The surface of this Gamma-glutamylcyclotransferase AIG2-like domain-containing protein from Thioalkalivibrio poses a mixed chemical problem. Greasy and aromatic side chains lie close to acidic ones, so a binder must cover nonpolar surface without burying charges that have no partner. The binder here is a nanobody, numbered sequentially along its chain, as is the target.

Target: MAEYLFVYGTLLGEAPDPTVNRVVRQFCEDAGAATVAGRLYRLGWYPGLVPGRGDGSGRISGRLLRVRAPKQCWPVLDAYEGCDPEAPGRSEFVRRKLKVSPASGNADIDAWTYVYTGPLSRGEPIDRWPT

Starting nanobody: QVQLVESGGGLVQAGGSLRLSCVVSGSTLNANVLGWYRQAPGKQRELVAAIYGGDYIVYVDSVKGRFTISKDNAKKTVYLQMNSLKPEDTADYFCNLSRGKGGLLDVWGQGTQVTVSS

Predicted starting complex, target first:
């Protein structure tokens, strides 16, 4: 079963750790532009997404990645994103399935997304990344 | 509070072997990047080897085939087996545990000296 990751920030070649960029390049395939309902915050040098509840939240642009090797990919990406699957309360981002709309017009799909779980006061609302 | 204590350094002749250990307290090993770094006098600290989340391992080119990073989750210990040592491997070796691009966790040990004589 194919797994998808929606990316909206630094996972598209902008990670300071070259291993992270290499893992994405090696084990993921770009499956095209997409959007998701939510709000975007600038958290310094990286963005954070807070999912929409279907109540008038905006659309956040990003890309769908097909994850070809989840066993190799998730541990690297989770560590980079500060996601501990066994301790969400100690995570800056958590990996959640969100409904994502491909720009191609194809049907929505469920894709993993790293969503920000820290205090919103830390961030500045933004319309897109990079701003 | 997370703490890292390295051990296993020492003086060894070229061609010899050493095994470094890094005992982690205050955290589990999973969900983290576990790394060994080294710093020779007058040089910048460089990555030697790392384990990402327990499954994905990287090495700097100069140590591939000679060094092996591993871990023992039950003992909360990270290892660096160093074989076929060269004088160029002489350095202070540091263990690192990190998680999060925003610096959620980034802890270093005090280091252990490895000296390889020719």
């Amino acid at each position: 079963m194919a797994e998808y990751l929606f990316v909206y920030g630094t996972l598209l070649g902008e990670a300071p750790d070259p291993t992270v960029n290499r893992v994405v390049r090696q084990f993921c395939e770009d499956a095209g532009a997409a959007t998701v309902a939510g709000r975007l915050y600038r958290l310094g040098w990286y963005p954070g997404l807070v999912p929409g509840r279907g109540d008038g939240s905006g659309r956040i642009s990003g890309r769908l990645l097909r994850v070809r090797a989840p066993k190799q990919c998730w541990p690297v990406l989770d560590a980079y994103e500060g996601c501990d699957p066994e301790a969400p309360g100690r995570s800056e981002f958590v990996r959640r399935k969100l409904k994502v709309s491909p720009a191609s017009g194809n049907a929505d799909i469920d894709a993993w997304t790293y969503v920000y779980t820290g205090p919103l006061s830390r961030g500045e609302p933004i319309d897109r990344w990079p701003t | 509070q997370v703490q890292l204590v390295e051990s296993g350094g020492g003086l060894v002749q070229a061609g010899g072997s050493l095994r470094l250990s890094c005992v982690v307290s205050g955290s589990t090993l999973n969900a983290n990047v576990l790394g060994w770094y080294r710093q020779a006098p007058g040089k910048q600290r460089e990555l030697v080897a790392a384990i990402y989340g327990g499954d994905y391992i990287v090495y700097v080119d100069s140590v591939k085939g000679r060094f092996t990073i591993s871990k023992d989750n039950a003992k909360k210990t990270v290892y660096l087996q160093m074989n076929s040592l060269k004088p160029e491997d002489t350095a202070d070796y540091f263990c690192n545990l990190s998680r999060g691009k925003g610096g959620l966790l980034d802890v270093w040990g005090q280091g252990t000296q490895v000296t390889v004589s020719s």

All structures and outcomes below come from a model's predictions, and none from experiment. Each trial makes swaps in the parent, the best design so far. Because swaps come in pairs, their individual effects can only be inferred.

## Trial 1

Y56R+K101L ranks far worse, and the model cannot place the variant reliably. In the parent, Y56 of CDR2 covers target T19, V23, F27 and V76, a largely nonpolar patch ill suited to arginine. K101 of CDR3 lies against target W45, Y46, Y80 and F93 and forms a salt bridge with E81, which leucine cannot do.

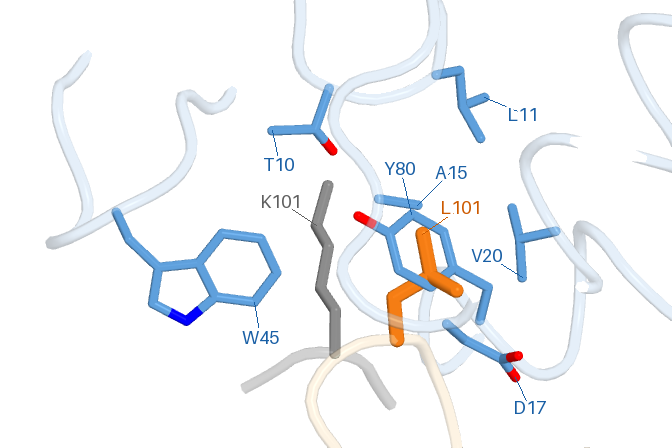
K101L overlaid on the parent's pose near target D17, W45 and Y80, with the old side chain gray, the new one orange and target residues blue. Here and below, any dashes link polar atoms that lie close in one sampled model; only those that persist from model to model count as bonds in the text.

## Trial 2

Y52K+G102W is far less likely to bind, by the model, and its pose is uncertain. Y52 in CDR2 hydrogen-bonds to target D17 while resting on T19 and V76. Lysine could complement the acid but lacks the ring. Tryptophan adds great bulk where CDR3's G102 only grazes target Y46 and E92.

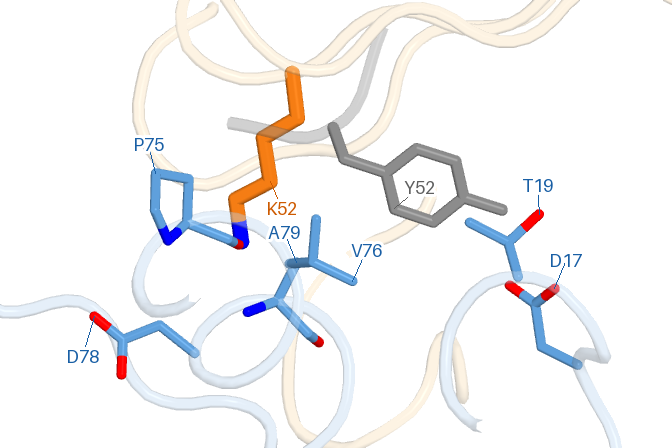
Y52K overlaid on the parent's pose near target D17, T19 and V76.

## Trial 3

With G102I+L104G in CDR3, the design ranks far worse. I102 gains a contact with target W45, but G104 gives up leucine's light touch on target G82, R90 and E92. Binder R99 also loses its hydrogen bond to the target R90 backbone. Relocating a glycine may disturb the loop's shape.

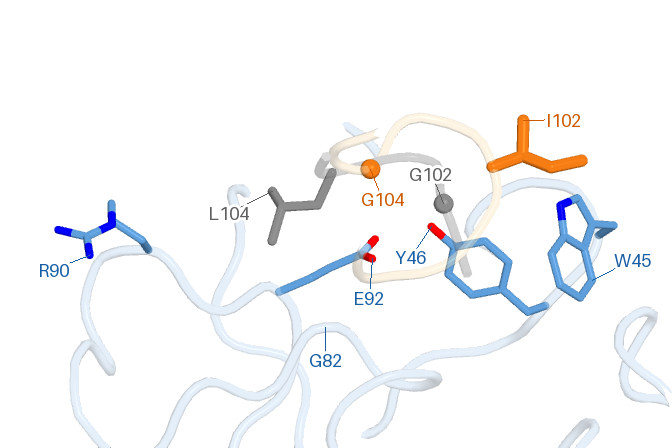
G102I+L104G with target W45, Y46, G82, R90 and E92.

## Trial 4

A31G+L104P also ranks far worse. Without its methyl group, CDR1 position 31 leaves target D84 and merely brushes A79, while P104 holds no lasting contact. The binder's G102 backbone gains hydrogen bonds to target Y46 and E92, evidently too little to compensate.

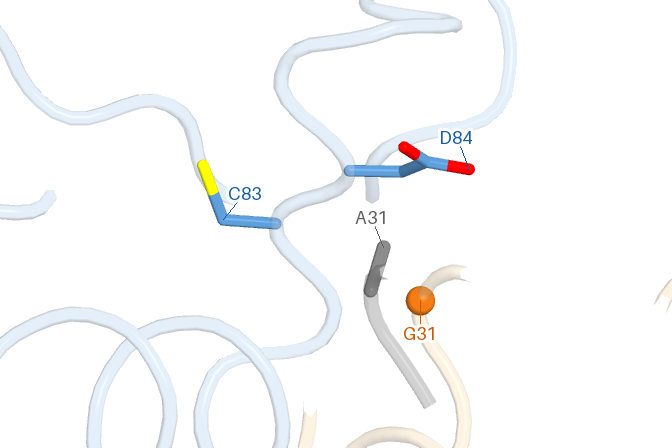
A31G beside target C83 and D84.

## Trial 5

A31Y+Y52E makes binding far less likely, by the model, and no dependable pose emerges. Glutamate puts a negative charge where tyrosine bonded to target D17, inviting repulsion. Y31 brings a large ring to the spot where alanine met target D84.

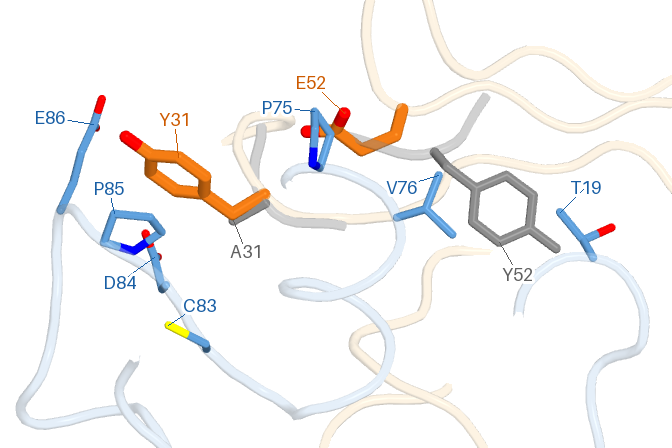
A31Y+Y52E overlaid on the parent's pose near target T19, V76, D84 and P85.

## Trial 6

N32A+G54T ranks better and becomes the parent. G54 in CDR2 had no stable contact, whereas threonine, with its small hydroxyl-bearing side chain, hydrogen-bonds to the target K71 backbone. A32 in CDR1 stays peripheral, skimming target P75 as well as A79.

Neighboring contacts adjust. Binder Y56 gains a hydrogen bond to target Q26 and leaves V76. Binder R99 trades its bond to the target R90 backbone for contact with A79 and D84, while binder A31 leaves D84. The new bond at 54 is a plausible benefit, though neither swap is tested alone.

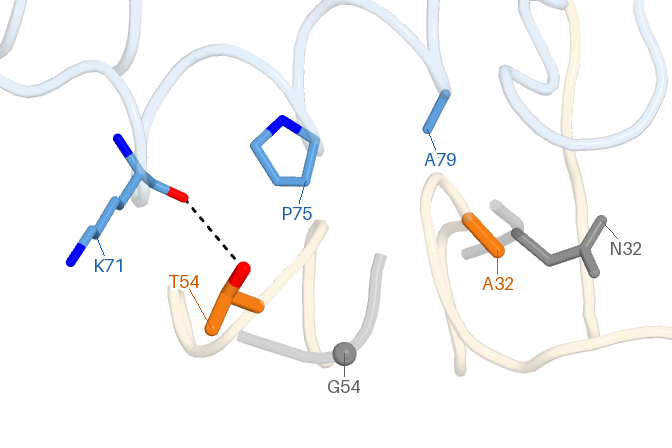
N32A+G54T with target K71, P75 and A79.

## Trial 7

V33I+Y52F ranks far worse than this new parent, with no trustworthy pose. Phenylalanine keeps the ring but lacks the hydroxyl suited to bonding with target D17, suggesting that this group matters. Yet isoleucine also enlarges CDR1 position 33, which only grazed target A79, and could share the blame.

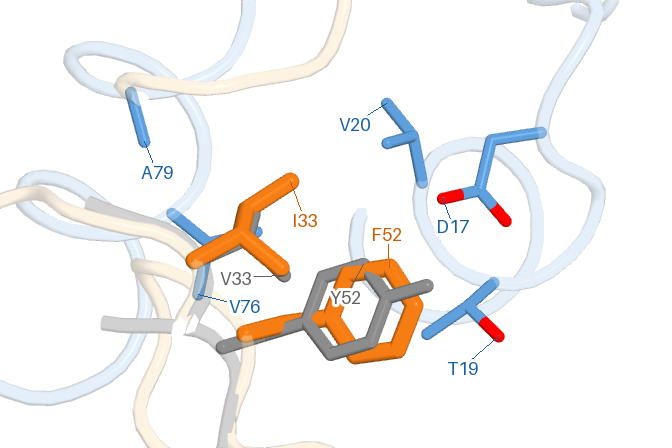
V33I+Y52F overlaid on the parent's pose near target D17, T19, V76 and A79.

## Trial 8

The pair Y52R+Y56N is far less likely to bind, by the model, which finds no convincing placement. Both CDR2 rings are gone. Arginine might reach target D17 and asparagine might bond to Q26, but neither offers tyrosine's nonpolar face to target T19, V23, F27 or V76.

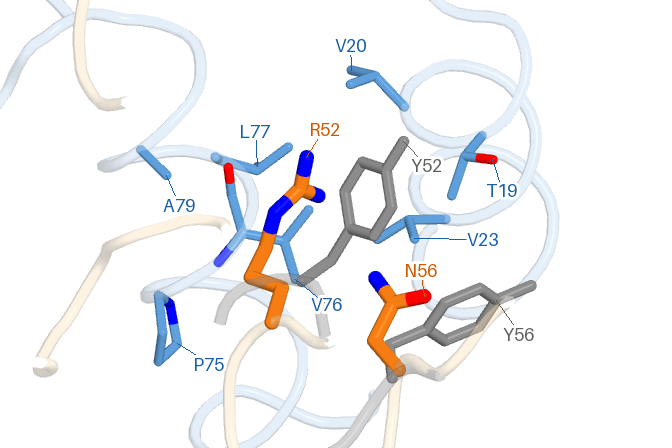
Y52R+Y56N overlaid on the parent's pose near target T19, V23 and V76.

## Trial 9

For A31G+V58E the ranking is far worse and the pose unresolved. Glycine removes the methyl that now rests on target D78, and glutamate adds charge where CDR2's V58 lightly touched target T19. Such modest contacts do not readily explain so large a drop.

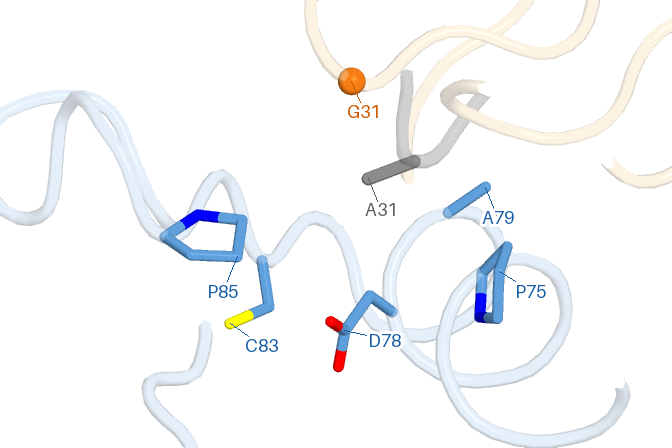
A31G with target P75, D78, A79 and P85.

## Trial 10

G53I+R99S ranks far worse, again without a reliable pose. R99 in CDR3 stretches across target A79 and G82 and forms a salt bridge with D84. Serine has neither the length nor the charge. Isoleucine may also crowd target P75 and V76, which G53 in CDR2 just reaches.

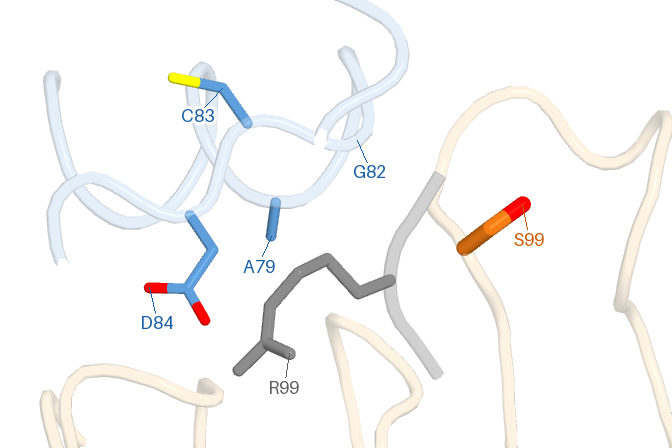
R99S beside target A79, G82, C83 and D84.

## Trial 11

T28S+A32Y is far less likely to bind, by the model. Both CDR1 positions lose their faint contacts, 28 with target E86 and 32 with P75 and A79. The pose shifts, perhaps to accommodate the ring. Binder Y52 stops resting on target D17 and bonds to T19, while binder Y56 abandons target T19 and Q26 for Q72 and V76.

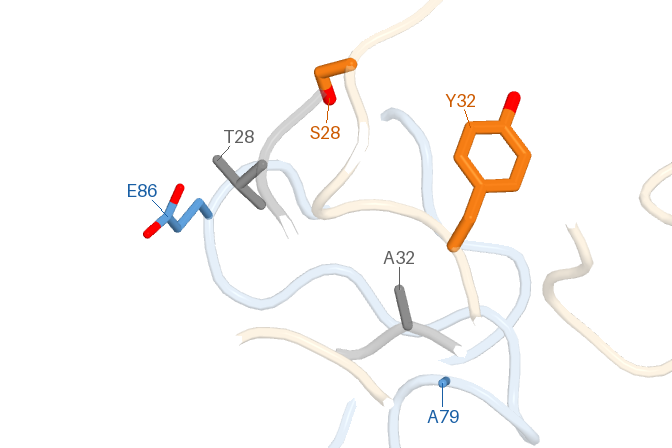
T28S+A32Y with target A79 and E86.

## Trial 12

Y56W+L104F ranks better and is carried forward as the parent. W56 keeps the contacts with target T19, V23 and F27, and lies against Q26 where tyrosine made a hydrogen bond. L104 had come to rest on target G82 and S91, and F104 instead spans R90, S91 and E92. Binder A31 also gains contact with target P85. Broader aromatic faces probably cover these surfaces more fully, although either swap could supply most of the gain.

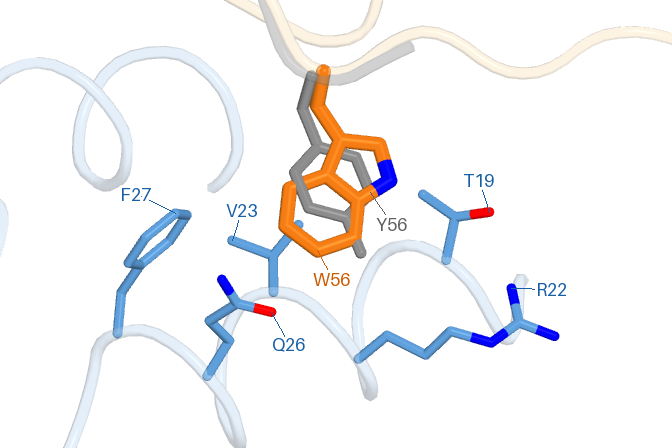
Y56W with target T19, R22, V23, Q26 and F27.

## Trial 13

After G100N+G102A, the design ranks far worse and cannot be placed with confidence. G100 forms a backbone-to-backbone hydrogen bond with target A79, and G102 skims target W45 and Y46. These glycines flank binder K101 and may allow a tight turn that side chains would hinder.

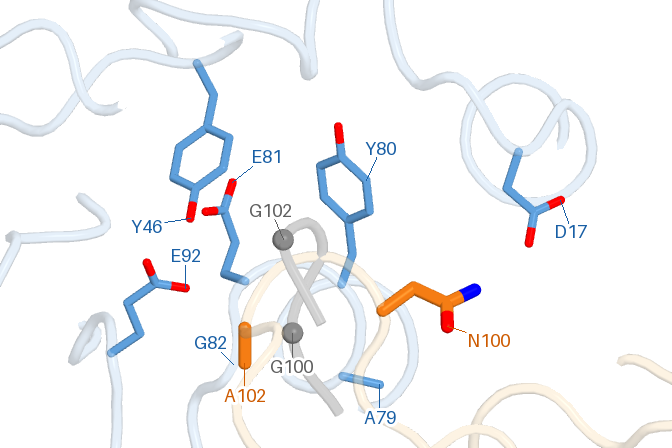
G100N+G102A overlaid on the parent's pose near target Y46, A79, Y80 and E81.

## Trial 14

G53A+T54L ranks far worse. A53 settles against target P75, but leucine has no hydroxyl and loses the bond to the target K71 backbone, while binder A31 leaves P85. New contacts from binder N30 to target E86, W56 to R22 and K101 to E81 do not make up the difference. This fits a useful role for T54, without isolating it.

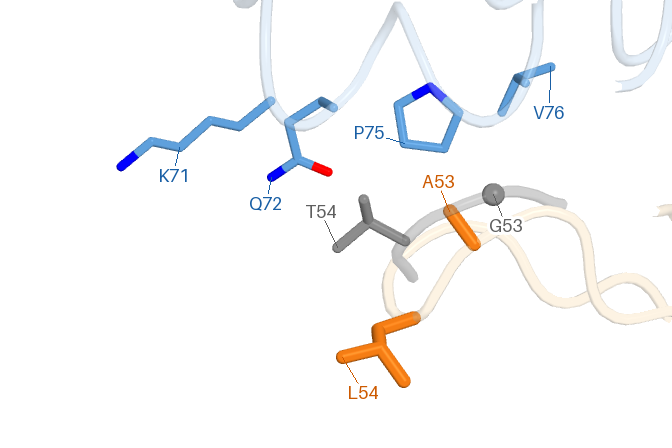
G53A+T54L with target K71, Q72, P75 and V76.

## Trial 15

By the model, V33L+R99T is far less likely to bind, and the nanobody adopts a different pose. L33 meets target P16 and W45 instead of grazing A79. Short, neutral T99 keeps none of arginine's contacts with target A79, G82 and D84, a loss that may help release the original arrangement.

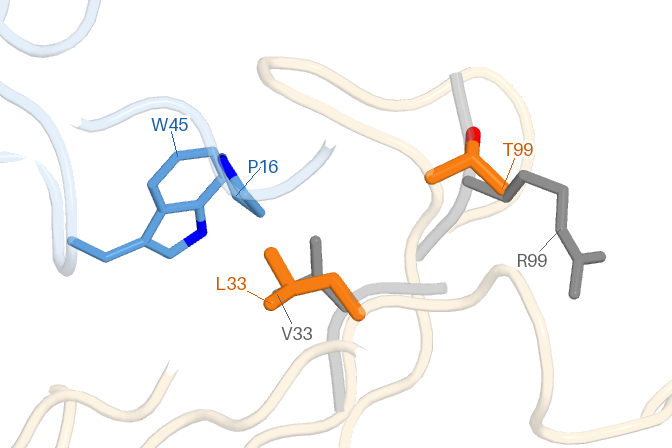
V33L+R99T near target P16 and W45, with the parent overlaid on the variant's pose.

## Trial 16

R99F+F104I ranks far worse. F99 covers target A79, G82, C83 and D84 but cannot form the salt bridge, and I104 retreats from target R90, S91 and E92 to G82. Binder T54 loses its bond to target K71, binder W56 moves from T19 to V76, and binder A31 from P85 to D84. Bulk at 99 may be no substitute for charge, though the ring at 104 is lost too.

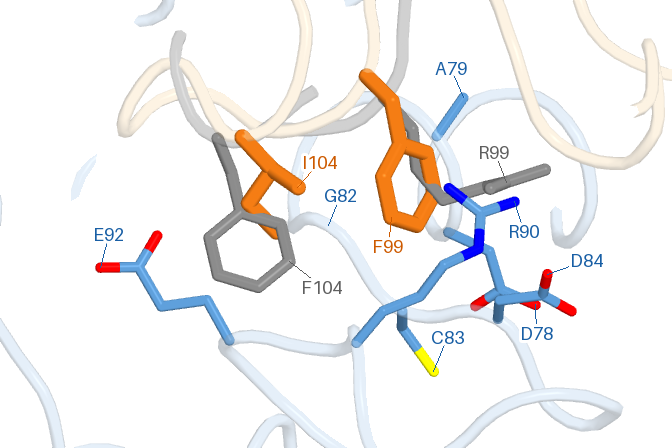
R99F+F104I with target A79, G82, D84, R90 and E92.

## Trial 17

K101L+G102Y ranks far worse, leaving no credible pose. Leucine could suit the target's aromatic W45, Y46, Y80 and F93, but lysine offers them a hydrocarbon stem while also pairing with target E81. Tyrosine at 102 may additionally crowd target W45 and Y46, which glycine only brushed.

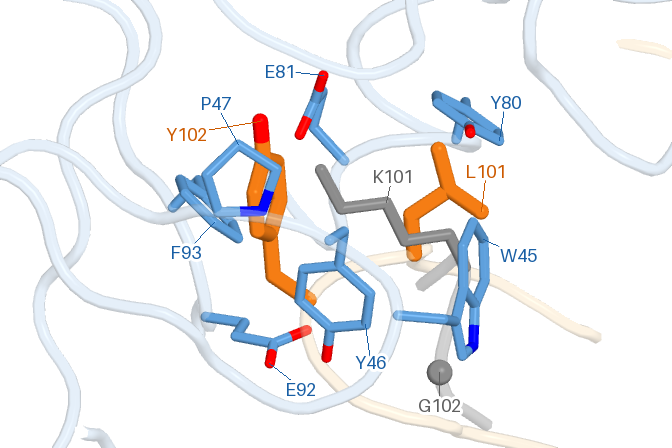
K101L+G102Y overlaid on the parent's pose near target W45, Y46, Y80, E81 and F93.

## What the predictions favor

The best design is that of trial 12, carrying N32A+G54T+Y56W+L104F. It ranks far better than the start, and the model is confident of its interface.

Final nanobody: QVQLVESGGGLVQAGGSLRLSCVVSGSTLNAAVLGWYRQAPGKQRELVAAIYGTDWIVYVDSVKGRFTISKDNAKKTVYLQMNSLKPEDTADYFCNLSRGKGGFLDVWGQGTQVTVSS

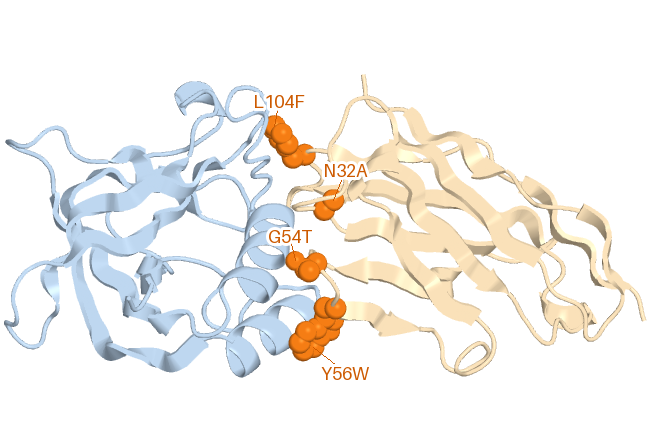
The final complex, with the target pale blue, the binder pale orange and side chains that differ from the start as orange spheres.

The predictions favor a binder that grips this target mainly through CDR2 and CDR3. In CDR2, they favor tyrosine at 52 for target D17, T19 and V76, threonine at 54 for the target K71 backbone, and a broad aromatic at 56 over target T19, V23, Q26 and F27.

In CDR3, they favor long, positive side chains, with R99 pairing with target D84 and K101 reaching target E81 among the aromatic residues. The backbones of binder G100 and K101 bond to those of target A79 and Y80, and phenylalanine at 104 covers target R90, S91 and E92.

Small residues appear to suit the remaining close approaches, with alanine at binder positions 31 and 32, valine at 33 and glycine at 53, 100 and 102. The changes to avoid are enlarging these positions, replacing Y52, removing the rings at 56 or 104, and neutralizing 99 or 101. Each of these preferences rests on paired swaps and remains a prediction.